The target is a bacterial DUF3791 domain-containing protein, and the sequence used here may represent a single domain of it. Its binding site is largely helical, with a hydrophobic patch bordered by charged, mostly acidic side chains.

Target sequence: MQQEATHIFRAIDDKLMEFVVFAIESAAQKTGIPAPVLYNRLEKVDLITRYLIEGYDMLHTQSREYIADTLIEALDNWERYYKEKEKQS

Starting design, an 88-residue minibinder: SVTMRDLARVYFQAHDEPEAKLRARRARAENIGEHLPVVLFRRFVRRVREAEAARGDLTLADARRIGEESAREEVRRYGLEGEPLAAQ

Computed backbone of the complex, before any changes:
């Protein structure tokens, strides 16, 4: 059961991670932020999983510009949220 | 074992800031399409999987070495070390 599901998820996982690379590189090109820097910032606020992977079904059909713009907007919003949360402690 | 998320992390670590800018410039390369970074990542993943099939499980350090070799080859193959795309 898990072995068969792992093989199926491995193929899906490949497509998801290719999309993650596409989205991050698209945002990097548009903003001038280096892709490795964007990757690290997105990981710190868990946006790889909760935005790019969990949103794949909707996002992968959208334009490159839409994906890049919304990814940066989400990053800015969540970084601001955690910064405000840090002030309250 | 090395996961796809590990490979994405290794991919970005192997491609420093100057190469990221060069890849963005090459994203419009007509000879392999508009999504050059995705093509390069897919190729890197394939190489890791071929090595796993030939030698068994690879370590993260092995994957990192493959990523660095792939990045170096990309620079040579696409003329990123000084030959502009327009010269092709």
């Amino acid at each position: 059961m898990q072995q068969e599901a792992t093989h199926i998820f491995r193929a899906i996982d490949d497509k998801l991670m290719e999309f993650v690379v596409f989205a991050i590189e698209s945002a990097a090109q548009k903003t001038g932020i280096p892709a490795p820097v964007l990757y690290n910032r997105l990981e710190k606020v868990d946006l790889i999983t909760r935005y790019l992977i969990e949103g794949y079904d909707m996002l992968h059909t959208q334009s490159r510009e839409y994906i890049a713009d919304t990814l940066i907007e989400a990053l800015d919003n969540w970084e601001r949220y955690y910064k405000e949360k840090e002030k309250q402690s | 074992s090395v996961t796809m998320r590990d490979l994405a992390r290794v991919y970005f670590q192997a491609h420093d800031e100057p190469e990221a800018k060069l890849r963005a410039r090459r994203a419009r390369a007509e000879n392999i399409g508009e999504h050059l970074p995705v093509v390069l990542f897919r190729r890197f993943v394939r190489r890791v999987r071929e090595a796993e099939a030939a030698r068994g499980d690879l370590t993260l350090a092995d994957a990192r070495r493959i990523g660095e070799e792939s990045a170096r080859e990309e620079v040579r193959r696409y003329g990123l070390e000084g030959e502009p795309l327009a010269a092709q």

All structures and binding effects described here are computed, and none comes from an experiment.

In the starting design, Met4, Tyr11 and Phe12 of binder helix 1, together with Val38 and Phe41 of helix 2, cover the patch formed by target Met17, Val21, Phe22, Ile24 and Tyr39. Around them, binder Arg5, Arg42, Arg49 and Glu52 form salt bridges with target Glu43, Glu18, Asp14 and Arg10, respectively. Each variant is made from, and compared with, the best design so far.

## Variant 1: P37A and R42Q

Per the model, P37A and R42Q together probably do not alter affinity. In binder helix 2, Ala37 rests against target Glu25 as the proline does, while Gln42 replaces the salt bridge to target Glu18 with a hydrogen bond and packing. A neutral polar partner for Glu18 thus appears adequate in this combination. Neither substitution is carried forward.

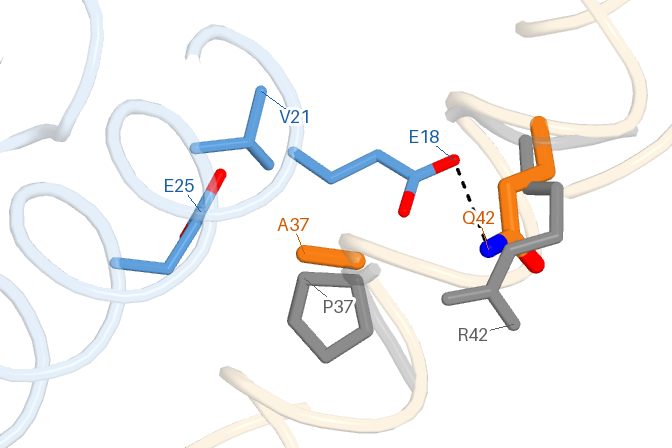
P37A and R42Q near target Glu18, Val21 and Glu25, with old side chains in gray, new ones in orange and target residues in blue. Only one of the repeated predictions is pictured each time, with dashes for its possible hydrogen bonds; the text goes by what most predictions agree on, which may be fewer bonds.

## Variant 2: E17D and V38L

With E17D and V38L in place, predicted binding stays level. Binder position 17, in helix 1, has no persistent target contact with either acid. In helix 2, Leu38 meets target Glu18 and Phe22 just as valine does, suggesting room for a larger aliphatic group but no evident benefit. The pair is set aside.

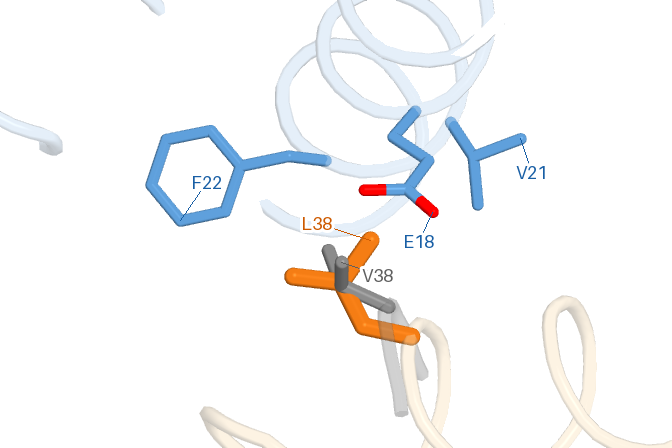
V38L beside target Glu18, Val21 and Phe22.

## Variant 3: A24H

Modelled binding after A24H is tentatively unchanged. Neither alanine nor histidine at this helix 1 position engages the target consistently, which fits the neutral result. The binder keeps Ala24.

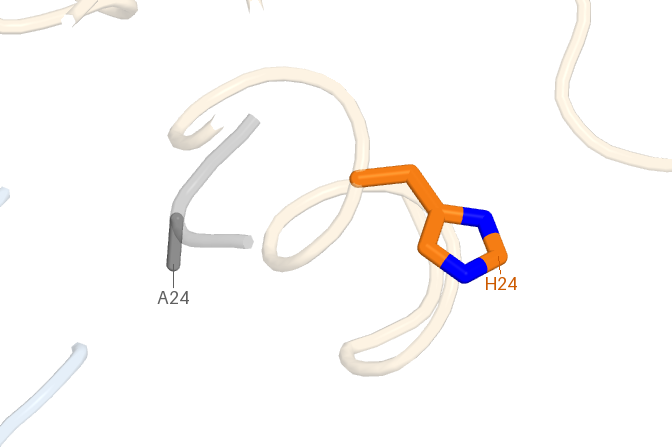
A24H, with the old binder laid onto the new pose and no target residue near enough to be drawn.

## Variant 4: R42F

For R42F, predicted affinity shows a large decline from the best design so far. Phenylalanine cannot reproduce the salt bridge from this helix 2 position to target Glu18, nor the hydrogen bond made by glutamine. Leaving that carboxylate without a polar partner is a plausible cause, although the complex is modelled too uncertainly to assign new contacts. The substitution is dropped.

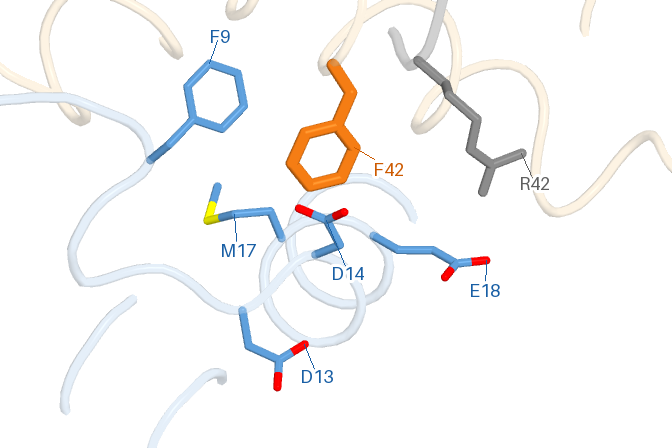
R42F with target Phe9, Asp13, Asp14, Met17 and Glu18.

## Variant 5: R23M

According to the model, R23M probably leaves affinity as it is. In this design, neither side chain at this helix 1 position holds a lasting contact with the target, so removing the charge appears to cost little. The starting design remains the best so far.

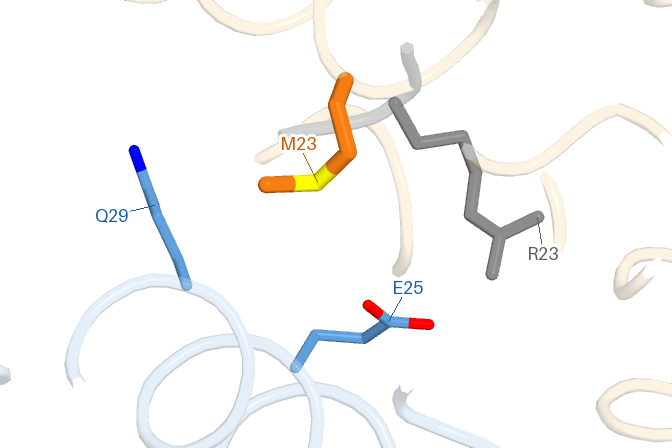
R23M with target Glu25 and Gln29.

## Variant 6: A20R

With A20R in place, computed binding rises sharply. Like the alanine it replaces, Arg20 in helix 1 makes no stable target contact, so direct interactions do not explain the gain. Elsewhere, binder Arg23 now meets target Gln29, binder Glu34 meets target Phe22, and binder Glu19 approaches the like-charged target Glu25. Added positive charge may suit the acidic surface or help seat the helix. A20R is carried forward.

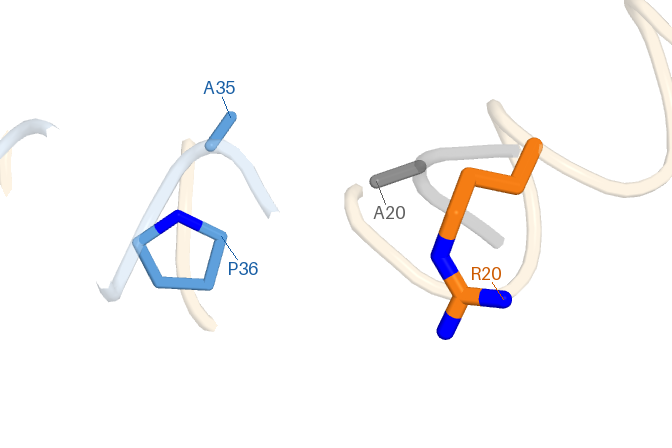
A20R with target Ala35 and Pro36.

## Variant 7: M4K and R42H

After M4K and R42H, predicted binding appears greatly reduced. In helix 1, Met4 lies against target Asp13, Asp14 and Met17, whereas Lys4 forms a salt bridge with Asp13 and leaves Asp14. In helix 2, His42 offers target Glu18 a hydrogen bond in place of a salt bridge. The bridges from binder Arg5 to target Glu43 and from binder Glu52 to target Arg10 also disappear. This wider loss of charge pairing may underlie the decline, which cannot be assigned to either substitution alone. Both are discarded.

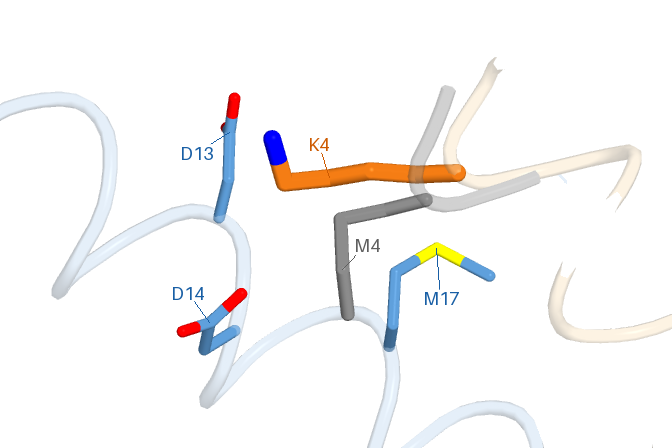
M4K beside target Asp13, Asp14 and Met17.

## Variant 8: F41Y

For F41Y, expected affinity shows no real departure from the best design so far. Either ring reaches from helix 2 across target Met17, Glu18 and Val21. The hydroxyl seems to be accommodated without adding a useful interaction, and the binder retains Phe41.

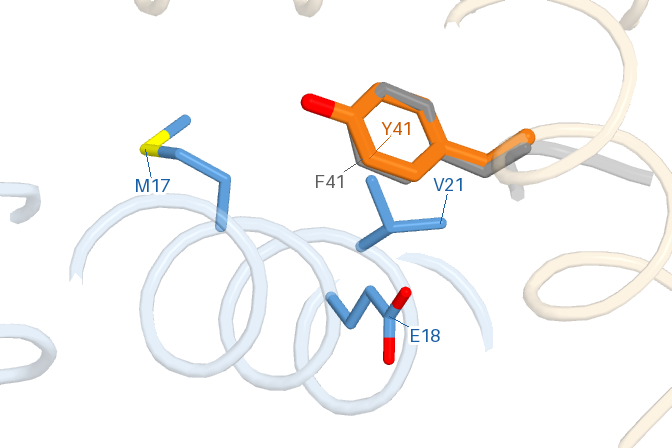
F41Y against target Met17, Glu18 and Val21.

## Variant 9: R49V

Per the model, R49V probably lowers affinity by a wide margin. Arg49 in helix 2 forms a salt bridge with target Asp14, despite lying close to the positive target Arg10. The short, nonpolar valine instead touches target Ala5 and Phe9 as the pose shifts, and distant contacts are lost, including that of binder Phe12 with target Pro36. The bridge may therefore help hold the binder in register. Arg49 is retained.

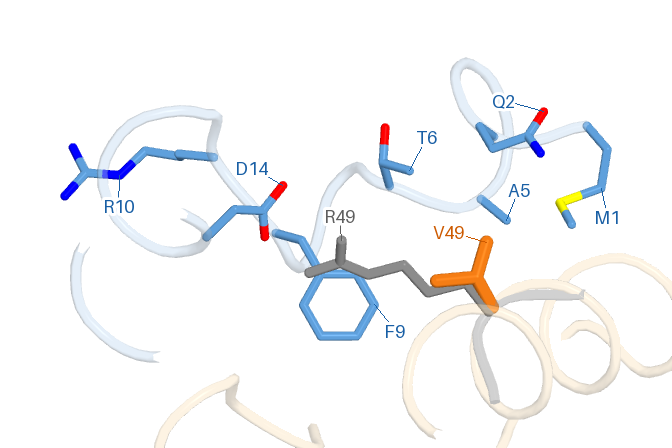
R49V with target residues including Ala5, Phe9, Arg10 and Asp14.

## Variant 10: R23Y and E34L

With R23Y and E34L in place, modelled binding falls steeply. Tyr23 in helix 1 preserves the contact with target Gln29, but Leu34 in the binder loop only grazes target Phe22 and Arg64, against which the glutamate packs. Salt bridges to target Glu43 and Arg10 are also lost. Charged side chains may suit this edge of the site better, though the individual effects are unresolved. Neither substitution is kept.

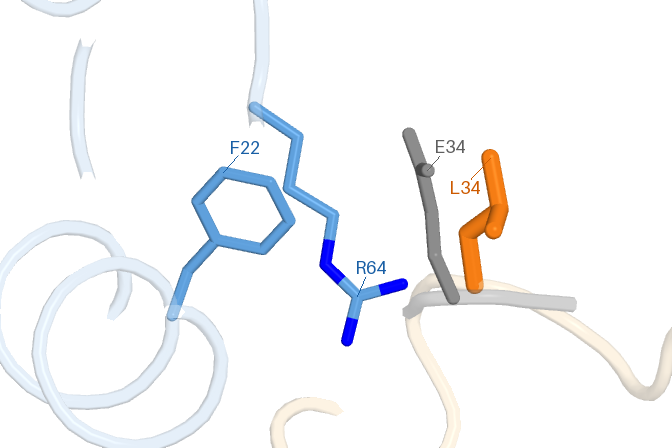
E34L near target Phe22 and Arg64.

## Variant 11: D6E and E19M

Computed binding after D6E and E19M, both in helix 1, appears unchanged. Binder position 6 has no regular target partner in either form. Met19 removes a negative charge near target Glu25 but makes only glancing contact there, and binder Glu52 loses its bridge to target Arg10. Any relief of repulsion brings no net benefit, and the pair is not adopted.

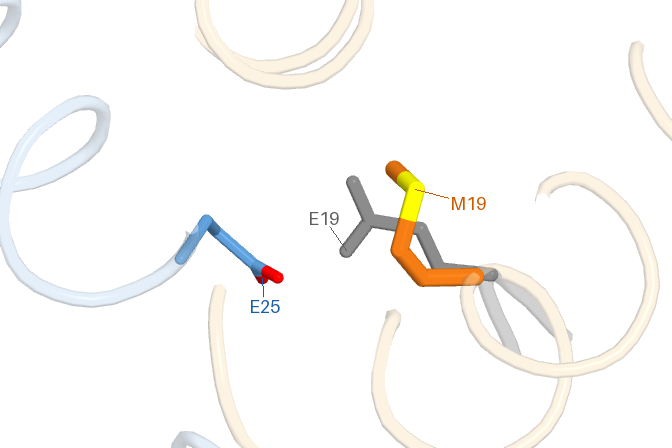
E19M near target Glu25.

## Variant 12: D16S

For D16S, predicted affinity declines from the best design so far. Asp16 in helix 1 hydrogen-bonds to the backbone of target Ala35 and rests on Pro36. Serine keeps the Pro36 contact but loses the hydrogen bond, plausibly because it is shorter and a weaker acceptor than a carboxylate. The binder keeps Asp16.

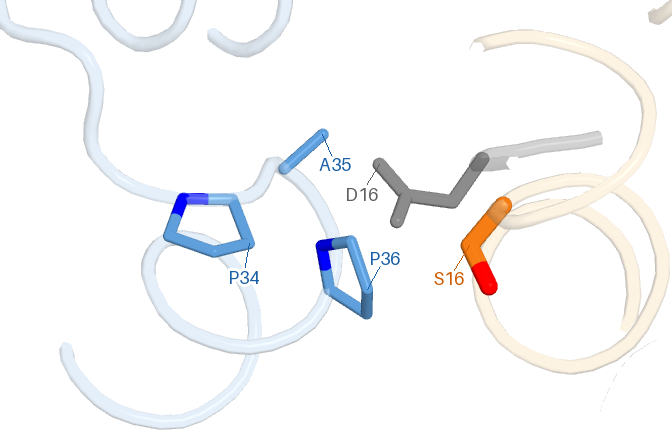
D16S beside target Pro34, Ala35 and Pro36.

## Variant 13: F12Y

The model indicates that F12Y probably lowers affinity. Phe12 in helix 1 sits among target Val21, Ile24, Ala35, Pro36 and Tyr39. Tyrosine retains these neighbours and adds a hydrogen bond to target Glu25, yet binder Arg9, Tyr11 and Asp16 lose interactions with target Glu43, Val21 and Pro36, respectively. Fitting the hydroxyl may disturb the helix at a cost that the new bond does not repay. F12Y is dropped.

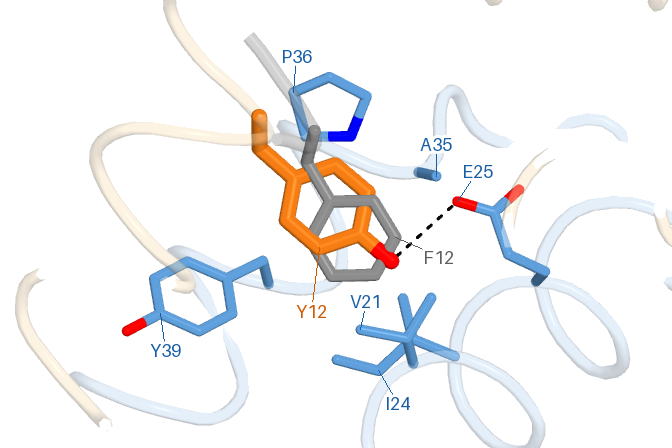
F12Y among target Val21, Ile24, Glu25, Ala35, Pro36 and Tyr39.

## Variant 14: M4W

With M4W in place, expected binding holds level. Near the start of helix 1, tryptophan keeps the contact with target Met17 and exchanges Asp13 and Asp14 for the hydrophobic Val20, Ile48 and Ile53. Meanwhile, binder Arg49 and Glu52 disengage from target Arg10, perhaps offsetting the new packing. Met4 stays.

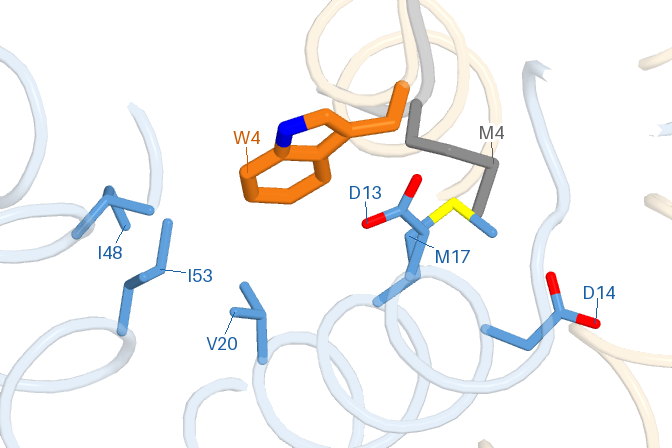
M4W with target Asp13, Asp14, Met17, Val20, Ile48 and Ile53.

## Variant 15: E52Q

Predicted binding after E52Q is tentatively unchanged. Gln52 in helix 2 gives up the salt bridge to target Arg10 and merely brushes target Phe9. That bridge seems dispensable, so its loss alone is unlikely to explain the declines in variants 7 and 10. E52Q is not carried forward.

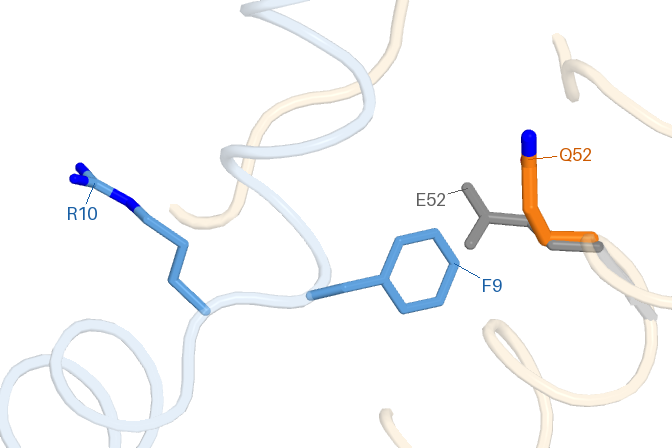
E52Q near target Phe9 and Arg10.

## Variant 16: F12L and D57P

For F12L with D57P, computed affinity improves over the best design so far. Leu12 keeps target Ile24 and Tyr39 as neighbours and gains Glu25, while releasing Val21, Ala35 and Pro36. Along helix 1, binder Ala8, Glu19 and Arg23 gain packing against target Met17, Glu25 and Ala28, respectively. Binder loop position 57 has no sustained target contact before or after. The smaller leucine may let the helix settle, and proline may stiffen the loop, but their contributions cannot be separated. Both are carried forward.

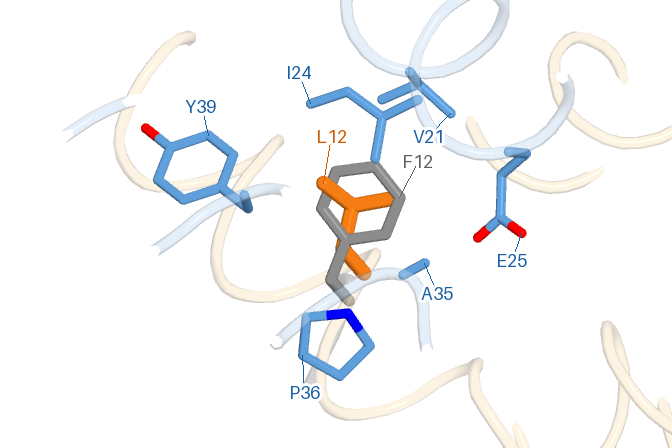
F12L among target Val21, Ile24, Glu25, Ala35, Pro36 and Tyr39.

## Variant 17: A29G

Per the model, A29G probably boosts affinity. Neither residue makes a persistent target contact from this position in the loop after helix 1, but nearby binder Arg23 gains a backbone hydrogen bond with target Gln29. Glycine permits backbone angles that alanine disfavors, which may let the end of the helix fit more closely. A29G is carried forward.

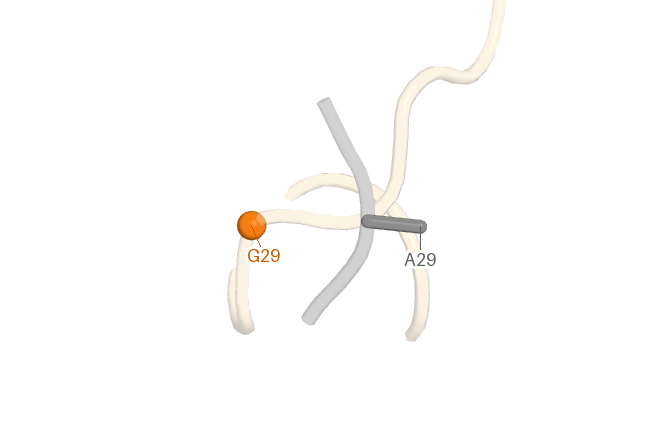
A29G, with the old binder laid onto the new pose and no target residue close enough to appear.

## Variant 18: L12M and F41M

With L12M and F41M in place, predicted binding falls sharply. Met12 in helix 1 still meets target Ile24 and Tyr39 but trades Glu25 for Ala35, while Met41 in helix 2 retains target Met17, Glu18 and Val21. Packing around target Met17 rearranges, with binder Arg5 and Ala8 leaving and Phe44 arriving. Flexible methionines may fill the patch less snugly than a branched chain and a ring, although neither substitution is tested alone. Both are discarded.

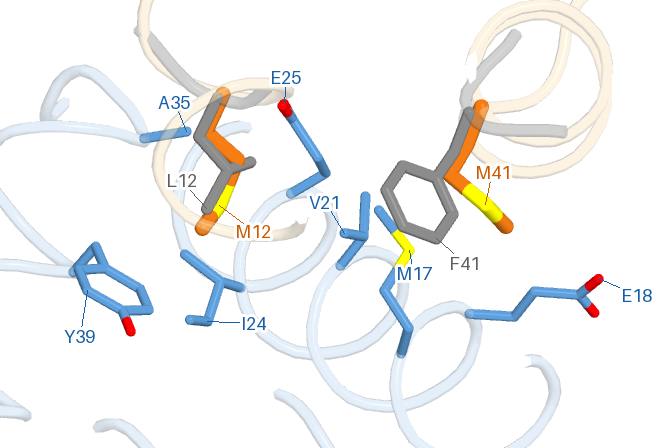
L12M and F41M with target Met17, Glu18, Val21, Ile24, Glu25, Ala35 and Tyr39.

## Final design and target preferences

The best design overall is variant 17, which carries F12L, A20R, A29G and D57P. It is predicted to bind far better than the starting design, and its interface is modelled with confidence.

Final sequence: SVTMRDLARVYLQAHDEPERKLRARRARGENIGEHLPVVLFRRFVRRVREAEAARGPLTLADARRIGEESAREEVRRYGLEGEPLAAQ

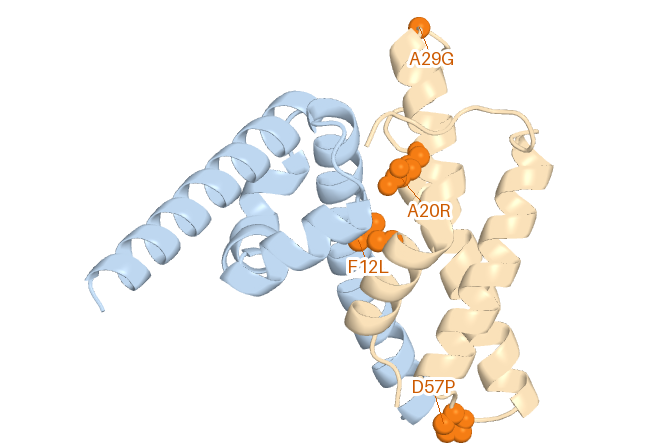
The final complex, with the target in pale blue, the binder in pale orange and side chains that differ from the start as orange spheres.

The predictions favor a hydrophobic centre, with binder Leu12 against target Ile24 and Tyr39, an aromatic ring at binder position 41 over target Met17 and Val21, and valine or leucine at position 38 against target Phe22. Binder position 4 accepts methionine or tryptophan beside target Met17.

Around this centre, they favor specific polar partners: binder Arg49 for target Asp14, arginine or possibly glutamine at position 42 for target Glu18, and binder Asp16 near target Ala35 and Pro36. At the periphery, they favor binder Arg20, which rests on target Pro34 in the final model, and Gly29 in the adjoining loop. Leu12 and Pro57 are supported only as a pair.

The predictions argue against nonpolar replacements for binder Arg42 or Arg49, serine at position 16 and tyrosine at position 12. They also disfavor the combinations M4K with R42H, R23Y with E34L, and L12M with F41M. An added hydrogen bond or salt bridge appears to offer little when existing contacts are lost along with it.